Side-chain recognition between an antibody Fv and Neuritin-A

The target was Neuritin-A from Xenopus laevis: TGKCDAVFKGLSDCMLTLGDKVANYPQDLEEKKNLDTICSYWDDFHVCTVTALADCQEGAADIWEKLKRQSKNLNIQGSLFELCPGS

The starting Fv, numbered sequentially along each chain, was: VH: QITLKESGPTLVKPTQTLTLTCTFSGFSSSESGNLFSWIRQPPGKALEWLALINSSRIHANNPSLKSRLTVTKDTSKNQVVLTMTNMDPVDTATYYCARNSYRGAFAYWGQGTLVTVSS VL: DIQMTQSPSSLSTSVGDRVTITCRASQGIIKFLAWYQQKPGKAPKLLIYEASSLESGVASRFSGSGSGTDFTFTISSLQPEDVATYFCQQNLAAPITFGQGTKLEIK

Predicted structure:
């Protein structure tokens, strides 16, 4: 319905914001600091997505998988899911 | 070493406002991406997530508690603060501060503080 | 809200036995699921994240599997120190929700 349509846009905005942050992060940091910085953007992304999905929990997994497939050609998703170990 | 410690009153009367402070250490207060949650557990019952806040002060509250919750973060003091209005005996619980890992799970927990709400 | 339902609610078994606890989400959560151990008077301890990934420093006898709505937590060989309550947790969508727990005891 209309709620779930808006949720997909919200999730897409989360992904675009993450991409922007990754593309523009400071390159003058040490290697470890660079990873910590990028992983902090992942935390921001997580808050963004759990908040966006709150309005349409029914079918949330399907919407997430649709977004994941649409982002695959940008090679963003693989990087993000694999770069940041649990701490 | 990352540590979290909850502080605040342990006894609150009905209708009063509860303020709990989580003091964290082992990482920079300016460190971006630190995601913290407040979680409570009534005696003998399941954990209930209350709120989260990130380093950019973007936050989300459990909608079942809506306007009763305010969460703020003071990076200069290494603190996350929960304010919960209009306390009731059903709010009696152990209140935990927890830090999310990069994967959305809660890897670091404070020891918890029991808050009892009674006359 | 995404409801997390655990089974069984309690379990009593012997040292060395394989223990299996299940968690069902009321709707698909992909692999956004974690498992925790909680001992009396203590904060929960993270064991498994993303359904099957073992948290650093956690014994290898603990494992998790599943995706979608049905998830399983296993202790391959129960040890005395594993007496605790175990919880699952989803983090796909707010509000973040937990299972009601499974109390594990030794006969």
């Amino acid at each position: 319905t209309g709620k779930c349509d808006a949720v997909f846009k919200g999730l897409s905005d989360c992904m675009l914001t993450l991409g922007d942050k990754v593309a523009n992060y400071p390159q003058d940091l040490e290697e470890k600091k660079n990873l910590d910085t990028i992983c902090s953007y992942w935390d921001d992304f997580h808050v963004c997505t759990v908040t966006a999905l709150a309005d349409c929990q029914e079918g949330a997994a399907d919407i997430w998988e649709k977004l994941k497939r649409q982002s695959k050609n940008l090679n963003i998703q693989g990087s993000l899911f694999e770069l940041c170990p649990g701490s | 070493q990352i540590t979290l410690k909850e502080s605040g009153p342990t006894l609150v009367k009905p209708t009063q406002t509860l303020t709990l402070t989580c003091t964290f250490s082992g990482f920079s207060s300016s460190e971006s991406g630190n995601l913290f949650s407040w979680i409570r557990q009534p005696p003998g019952k399941a954990l209930e997530w209350l709120a989260l806040i990130n380093s950019s002060r973007i936050h989300a509250n459990n909608p079942s508690l809506k306007s009763r919750l305010t969460v703020t973060k003071d990076t200069s003091k290494n603190q996350v603060v929960l304010t919960m209005t209009n306390m009731d005996p059903v709010d009696t619980a152990t209140y935990y501060c927890a830090r999310n890992s990069y994967r959305g799970a809660f890897a670091y927990w404070g020891q918890g503080t029991l808050v009892t709400v009674s006359s | 809200d995404i409801q997390m339902t655990q089974s069984p609610s309690s379990l009593s078994t012997s040292v060395g036995d394989r223990v299996t606890i299940t968690c069902r989400a009321s709707q698909g959560i992909i692999k956004f699921l974690a498992w925790y151990q909680q001992k009396p008077g203590k904060a929960p301890k993270l064991l498994i994240y993303e359904a099957s990934s073992l948290e650093s420093g956690v014994a290898s006898r603990f494992s998790g599997s599943g995706s979608g709505t049905d998830f399983t937590f296993t202790i391959s060989s129960l040890q005395p120190e594993d007496v605790a309550t175990y919880f699952c947790q989803q983090n796909l969508a707010a509000p973040i929700t937990f299972g009601q727990g499974t109390k594990l005891e030794i006969k």

All structures and binding outcomes described here were predicted by computation, not measured.

Against the starting design, light-chain I30V with A93V was predicted to make a poorer binder. Light-chain I30 had rested on target A61, W64 and E65, and light-chain A93 on target L53. The mutant could not be placed reliably on the target, so no contacts explained the loss.

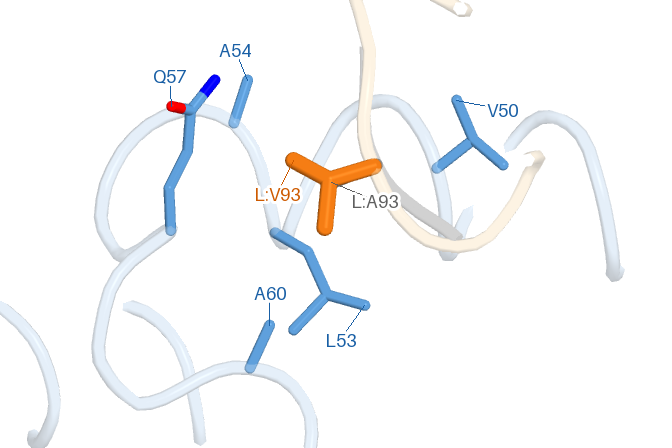
Light-chain A93V near target L53, A54 and Q57, with the old side chain gray, the new one orange and target residues blue. Here and below, any dashes link polar atoms that lie close in one sampled model; the text counts only contacts that most of the models share.

The light-chain I96L mutant had higher predicted affinity and became the parent sequence. Isoleucine at this CDR-L3 position had made no lasting contact, whereas leucine grazed target V50, and light-chain Q27 gained a hydrogen bond to the backbone of target A60. Moving the side-chain branch outward may have helped the loop settle against the target helix.

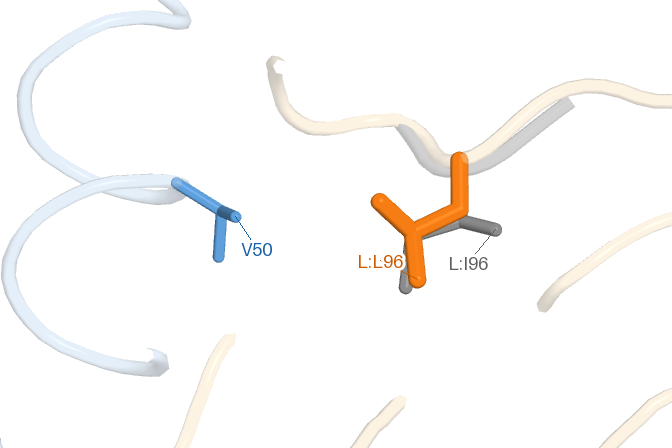
Light-chain I96L beside target V50.

The computed verdict on light-chain A93V alone was essentially unchanged binding, and it was not kept. Valine extended alanine's contact with target L53 to A54 and Q57. Lost hydrogen bonds, including those from light-chain Q27 to the target backbone at Q57 and G59, may have offset the extra packing.

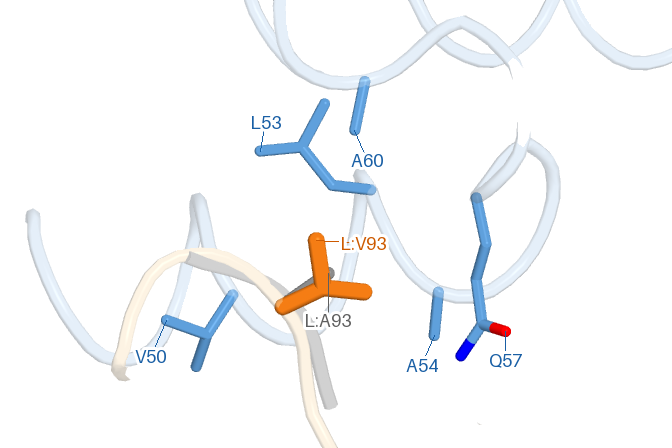
Light-chain A93V among target V50, L53, A54, Q57 and A60.

Heavy-chain L52M with light-chain A93V left the modelled hold on the target about as it was, and the parent sequence stood. The longer, flexible methionine reached target V50 as well as V47. Valine again spread across target L53, A54 and Q57, and the same hydrogen bonds were lost.

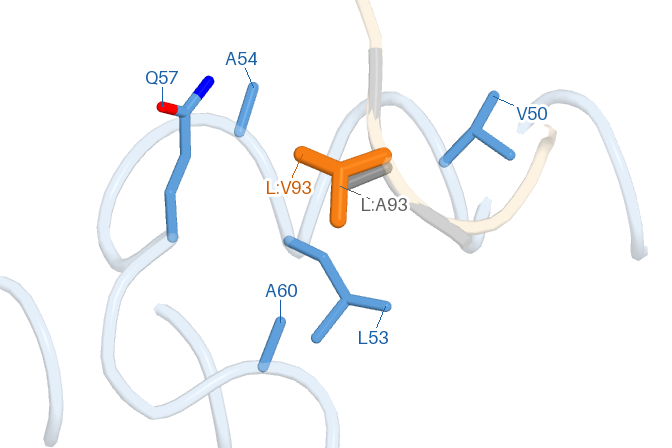
Light-chain A93V with target L53, A54 and Q57.

Against the parent sequence, heavy-chain L35A with H59K was predicted to make a better binder, and both edits were carried forward. Leucine had pressed against target D43 and V47, while alanine only brushed V47. Lysine exchanged histidine's faint contact with target V47 for one with T51. Elsewhere, heavy-chain I58 gained packing against target C48, and heavy-chain Y102 a backbone hydrogen bond to target D43. Removing nonpolar bulk beside an aspartate may have eased the fit, but neither edit was tested alone.

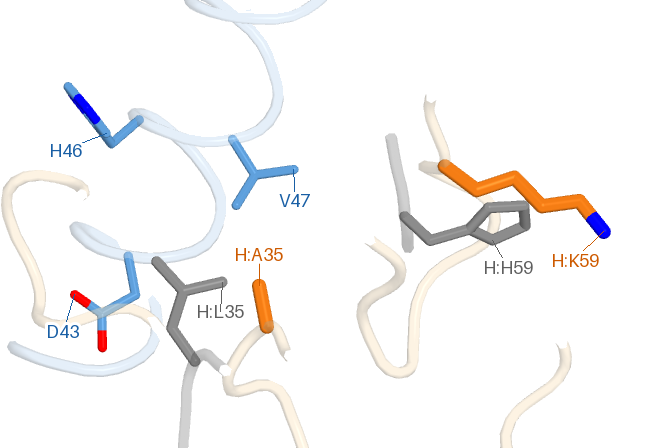
Heavy-chain L35A and H59K with target D43, H46 and V47.

The mutant combining heavy-chain S101L and light-chain E55Q had a predicted affinity similar to that of the parent sequence and was set aside. Both original residues had only skimmed the target. Leucine now lay against target P85 and G86, and glutamine hydrogen-bonded to the backbone of target G86 and S87. This terminal stretch may be too mobile to reward added contacts.

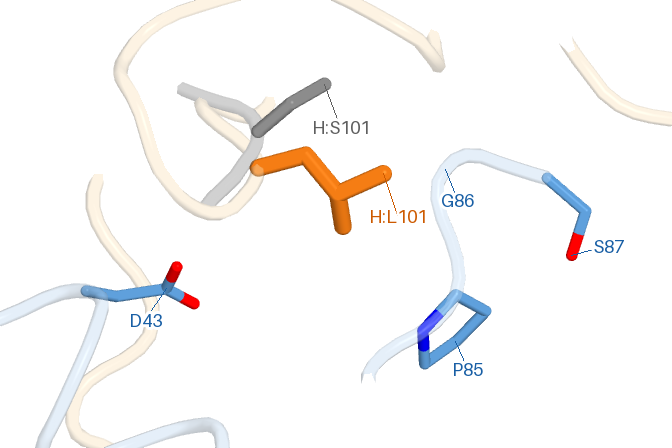
Heavy-chain S101L near target D43, P85, G86 and S87.

The computed verdict on heavy-chain G104I with light-chain A94Y was greatly reduced binding, and both were discarded. Isoleucine covered target H46 and V47, where glycine had scarcely reached H46. Tyrosine added contact with target T51 but lost alanine's backbone-to-backbone hydrogen bond with target V50, and heavy-chain I58 came away from target V47 and C48. The aromatic ring may have wedged the surfaces apart, although the isoleucine could have contributed.

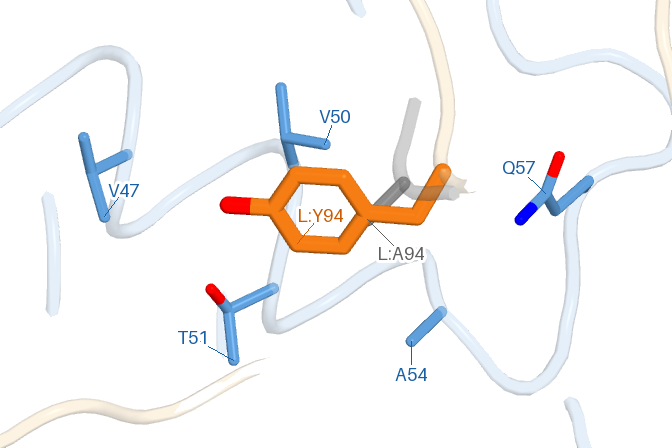
Light-chain A94Y beside target V50, T51 and Q57.

Heavy-chain S30Q with R99S left the predicted grip much as it was, and neither was retained. Glutamine hydrogen-bonded to target K33, replacing serine's glancing contacts with target D36, T37 and S40. Heavy-chain position 99 made no steady contact in either form. A peripheral hydrogen bond competes with water and may have been worth little.

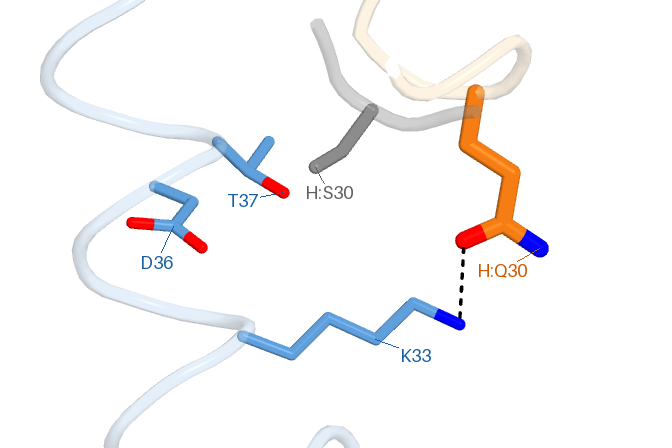
Heavy-chain S30Q near target K33, D36 and T37.

Against the parent sequence, heavy-chain Y102H with light-chain A93V was predicted to make a comparable binder and was not adopted. Tyrosine had lain against target W42, C84, P85 and G86. The smaller histidine shifted to target G86 and S87, hydrogen-bonding to the latter, which perhaps compensated. Valine again touched target Q57 as well as L53.

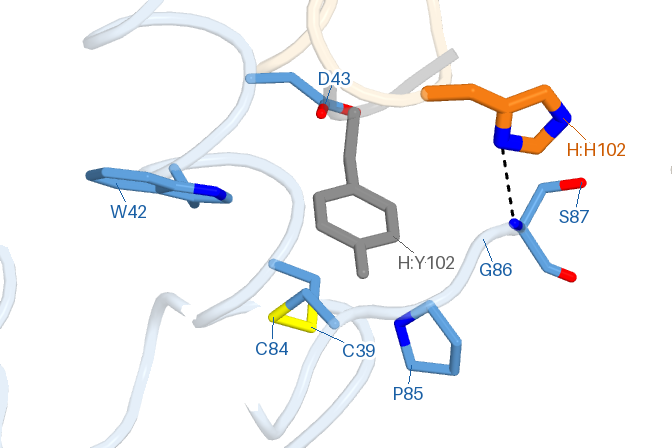
Heavy-chain Y102H with target W42, D43 and C84 through S87.

The mutant bearing heavy-chain I58Y and light-chain Y49M had lower predicted affinity, so the parent sequence remained. The new tyrosine kept isoleucine's contacts with target V47 and C48 but not T51. Methionine only grazed target G86, where the original ring had covered P85 and G86. Either loss of fit could have been responsible.

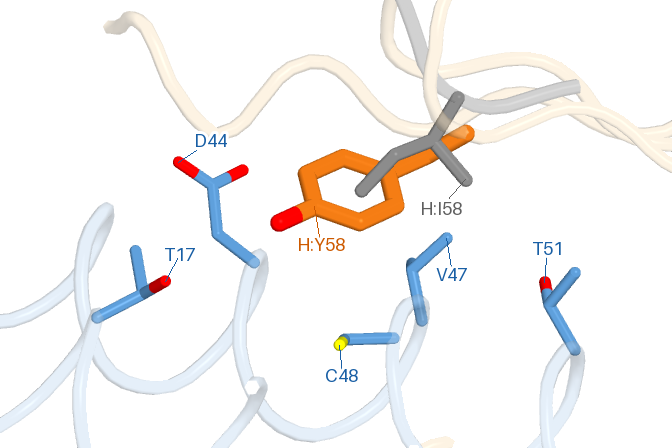
Heavy-chain I58Y beside target V47, C48 and T51.

The computed verdict on heavy-chain N34V with G104V was slightly improved binding, and both entered the parent sequence. Heavy-chain position 34 stayed marginal, brushing target D44 instead of S40 and D43. Heavy-chain V104 turned glycine's faint contact into packing against target H46 and V47, with a backbone hydrogen bond to H46. A compact nonpolar group plausibly suited this helix face, though the edits were not separated.

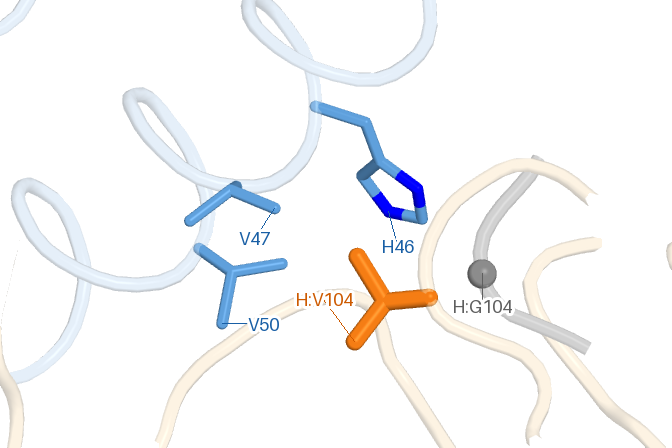
Heavy-chain G104V with target H46, V47 and V50.

Light-chain A94L left the modelled hold essentially as it was and was not carried forward. Leucine added contact with target T51 while preserving alanine's backbone hydrogen bonds to target V50 and Q57. The contrast with tyrosine suggested that keeping the bond to target V50 mattered more than keeping the side chain small.

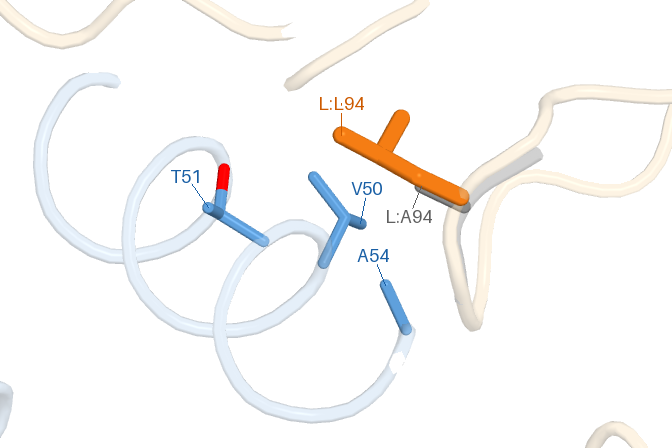
Light-chain A94L near target V50, T51 and A54.

Against the parent sequence, heavy-chain Y102H with V104P was predicted to make a poorer binder and was dropped. Histidine met target P85 as tyrosine had. Proline packed against target V47 and V50 but gave up valine's packing and hydrogen bond with target H46, while heavy-chain R103 lost its salt bridge to target D43. Proline, which lacks an amide hydrogen and constrains the backbone, was the likelier cause, though it was not tested alone.

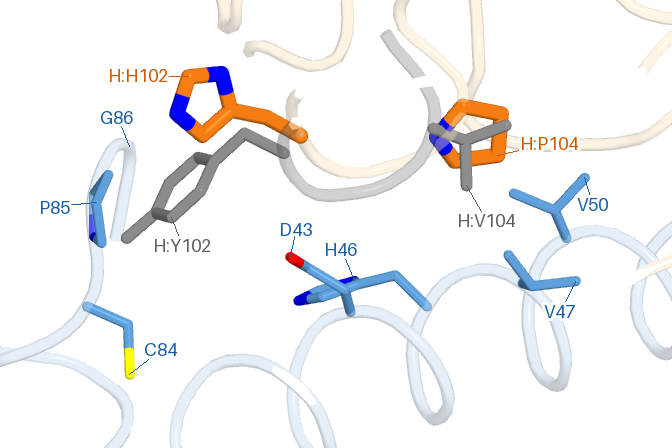
Heavy-chain V104P and Y102H with target D43, H46, V47, V50 and P85.

The mutant with heavy-chain S56D and light-chain I30V roughly matched the parent sequence in predicted affinity and did not replace it. Aspartate lost serine's fleeting contacts with target K21 and D44. The shorter valine retained target A61 and W64 but no longer reached E65, suggesting that this last contact was dispensable here.

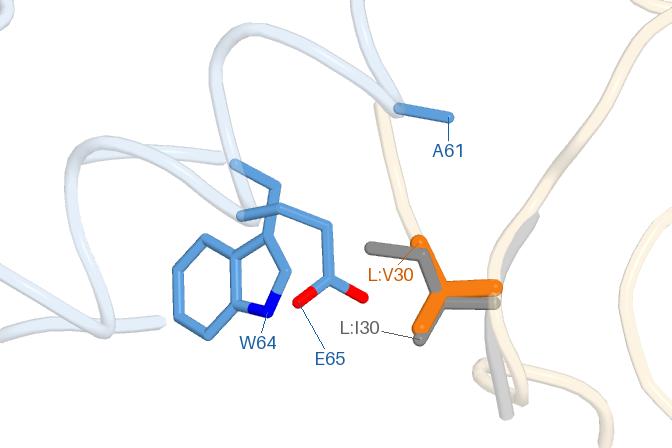
Light-chain I30V beside target A61, W64 and E65.

The computed verdict on heavy-chain Y102I with light-chain A93M was little change in binding, and neither was kept. Isoleucine took over tyrosine's contact with target P85, which apparently needed no aromatic ring. Methionine stayed on target L53 and traded Q57 for A54.

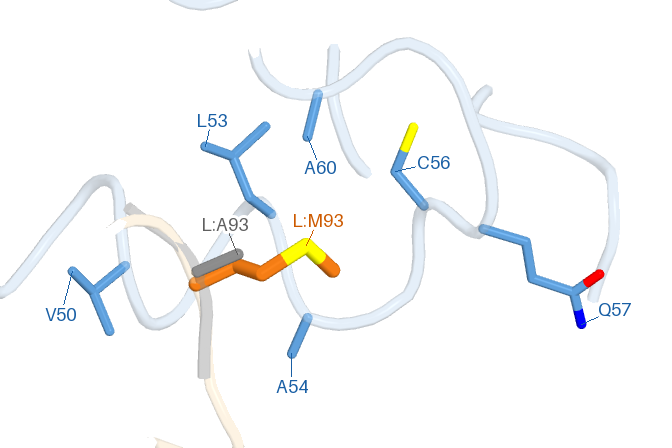
Light-chain A93M near target L53, A54 and Q57.

Light-chain I30N with A93S left the predicted hold about as it was, and the parent sequence stood. Asparagine gave up isoleucine's packing against target W64 but hydrogen-bonded to target E65 and the A61 backbone. Serine remained against target L53 and hydrogen-bonded to Q57, which alanine had simply touched. Polar bonds seemed able to replace some nonpolar contact here.

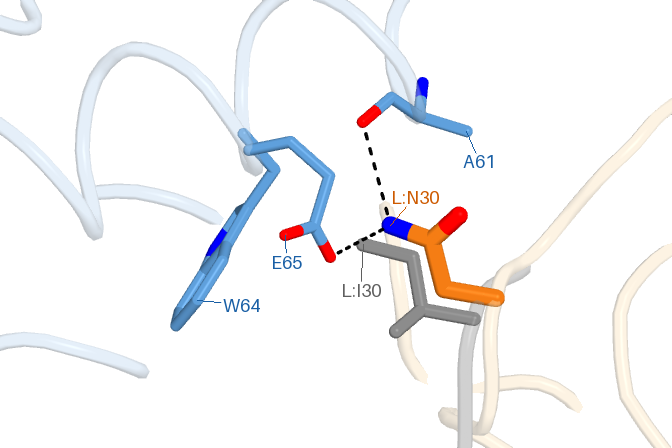
Light-chain I30N with target A61, W64 and E65.

Against the parent sequence, heavy-chain S101T with light-chain Y49T was predicted to make a similar binder and was set aside. Heavy-chain T101 skimmed target D43 as serine had, while light-chain T49 lost tyrosine's contacts with target P85 and G86. A new hydrogen bond from heavy-chain Y102 to the backbone of target G86 may have made up the difference.

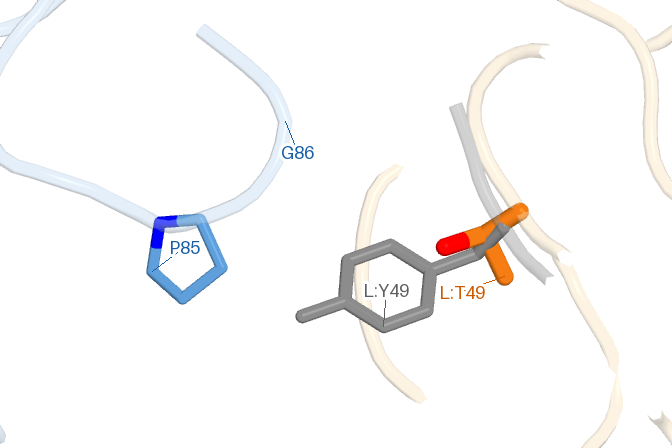
Light-chain Y49T near target P85 and G86.

The best design overall carried light-chain I96L and heavy-chain N34V, L35A, H59K and G104V. It was predicted to bind far better than the start, with moderate confidence in the modelled interface.

Its sequence was: VH: QITLKESGPTLVKPTQTLTLTCTFSGFSSSESGVAFSWIRQPPGKALEWLALINSSRIKANNPSLKSRLTVTKDTSKNQVVLTMTNMDPVDTATYYCARNSYRVAFAYWGQGTLVTVSS VL: DIQMTQSPSSLSTSVGDRVTITCRASQGIIKFLAWYQQKPGKAPKLLIYEASSLESGVASRFSGSGSGTDFTFTISSLQPEDVATYFCQQNLAAPLTFGQGTKLEIK

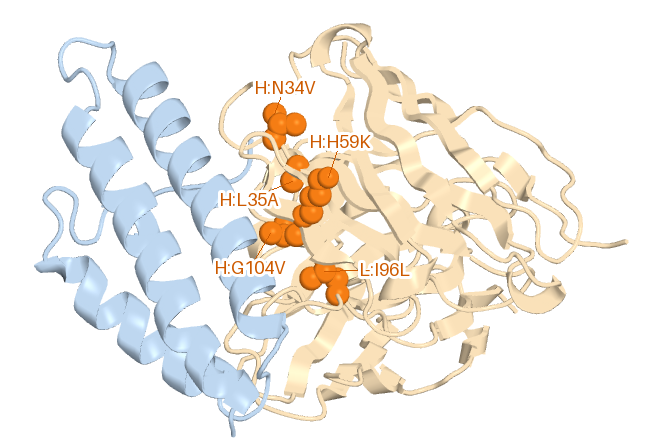
The final complex, with the target pale blue, the binder pale orange and side chains that differ from the start as orange spheres.

The predictions favored a binder that covered the helical surface around target H46, V47, V50 and L53 with small or medium nonpolar side chains. Heavy-chain I58 and V104 met target V47, light-chain A93 and A94 lay on target L53 and V50, and light-chain I30, F32 and L92 gathered around target W64. Polar links accompanied this packing, notably the salt bridge from heavy-chain R103 to target D43 and backbone hydrogen bonds from heavy-chain V104 to target H46 and from light-chain A94 to target V50 and Q57. Lightly contacting positions also counted: leucine was preferred at light-chain 96, as was the pairing of alanine and lysine at heavy-chain 35 and 59.

Light-chain positions 30 and 93 and heavy-chain 102 accepted varied side chains without predicted gain, although valines at both light-chain sites fared poorly in the starting design. On the evidence of paired edits, the predictions argued against tyrosine at light-chain 94 or heavy-chain 58 and proline at heavy-chain 104. They favored preserving the fit and backbone hydrogen bonds along the target's helices over adding contacts at its C-terminal end.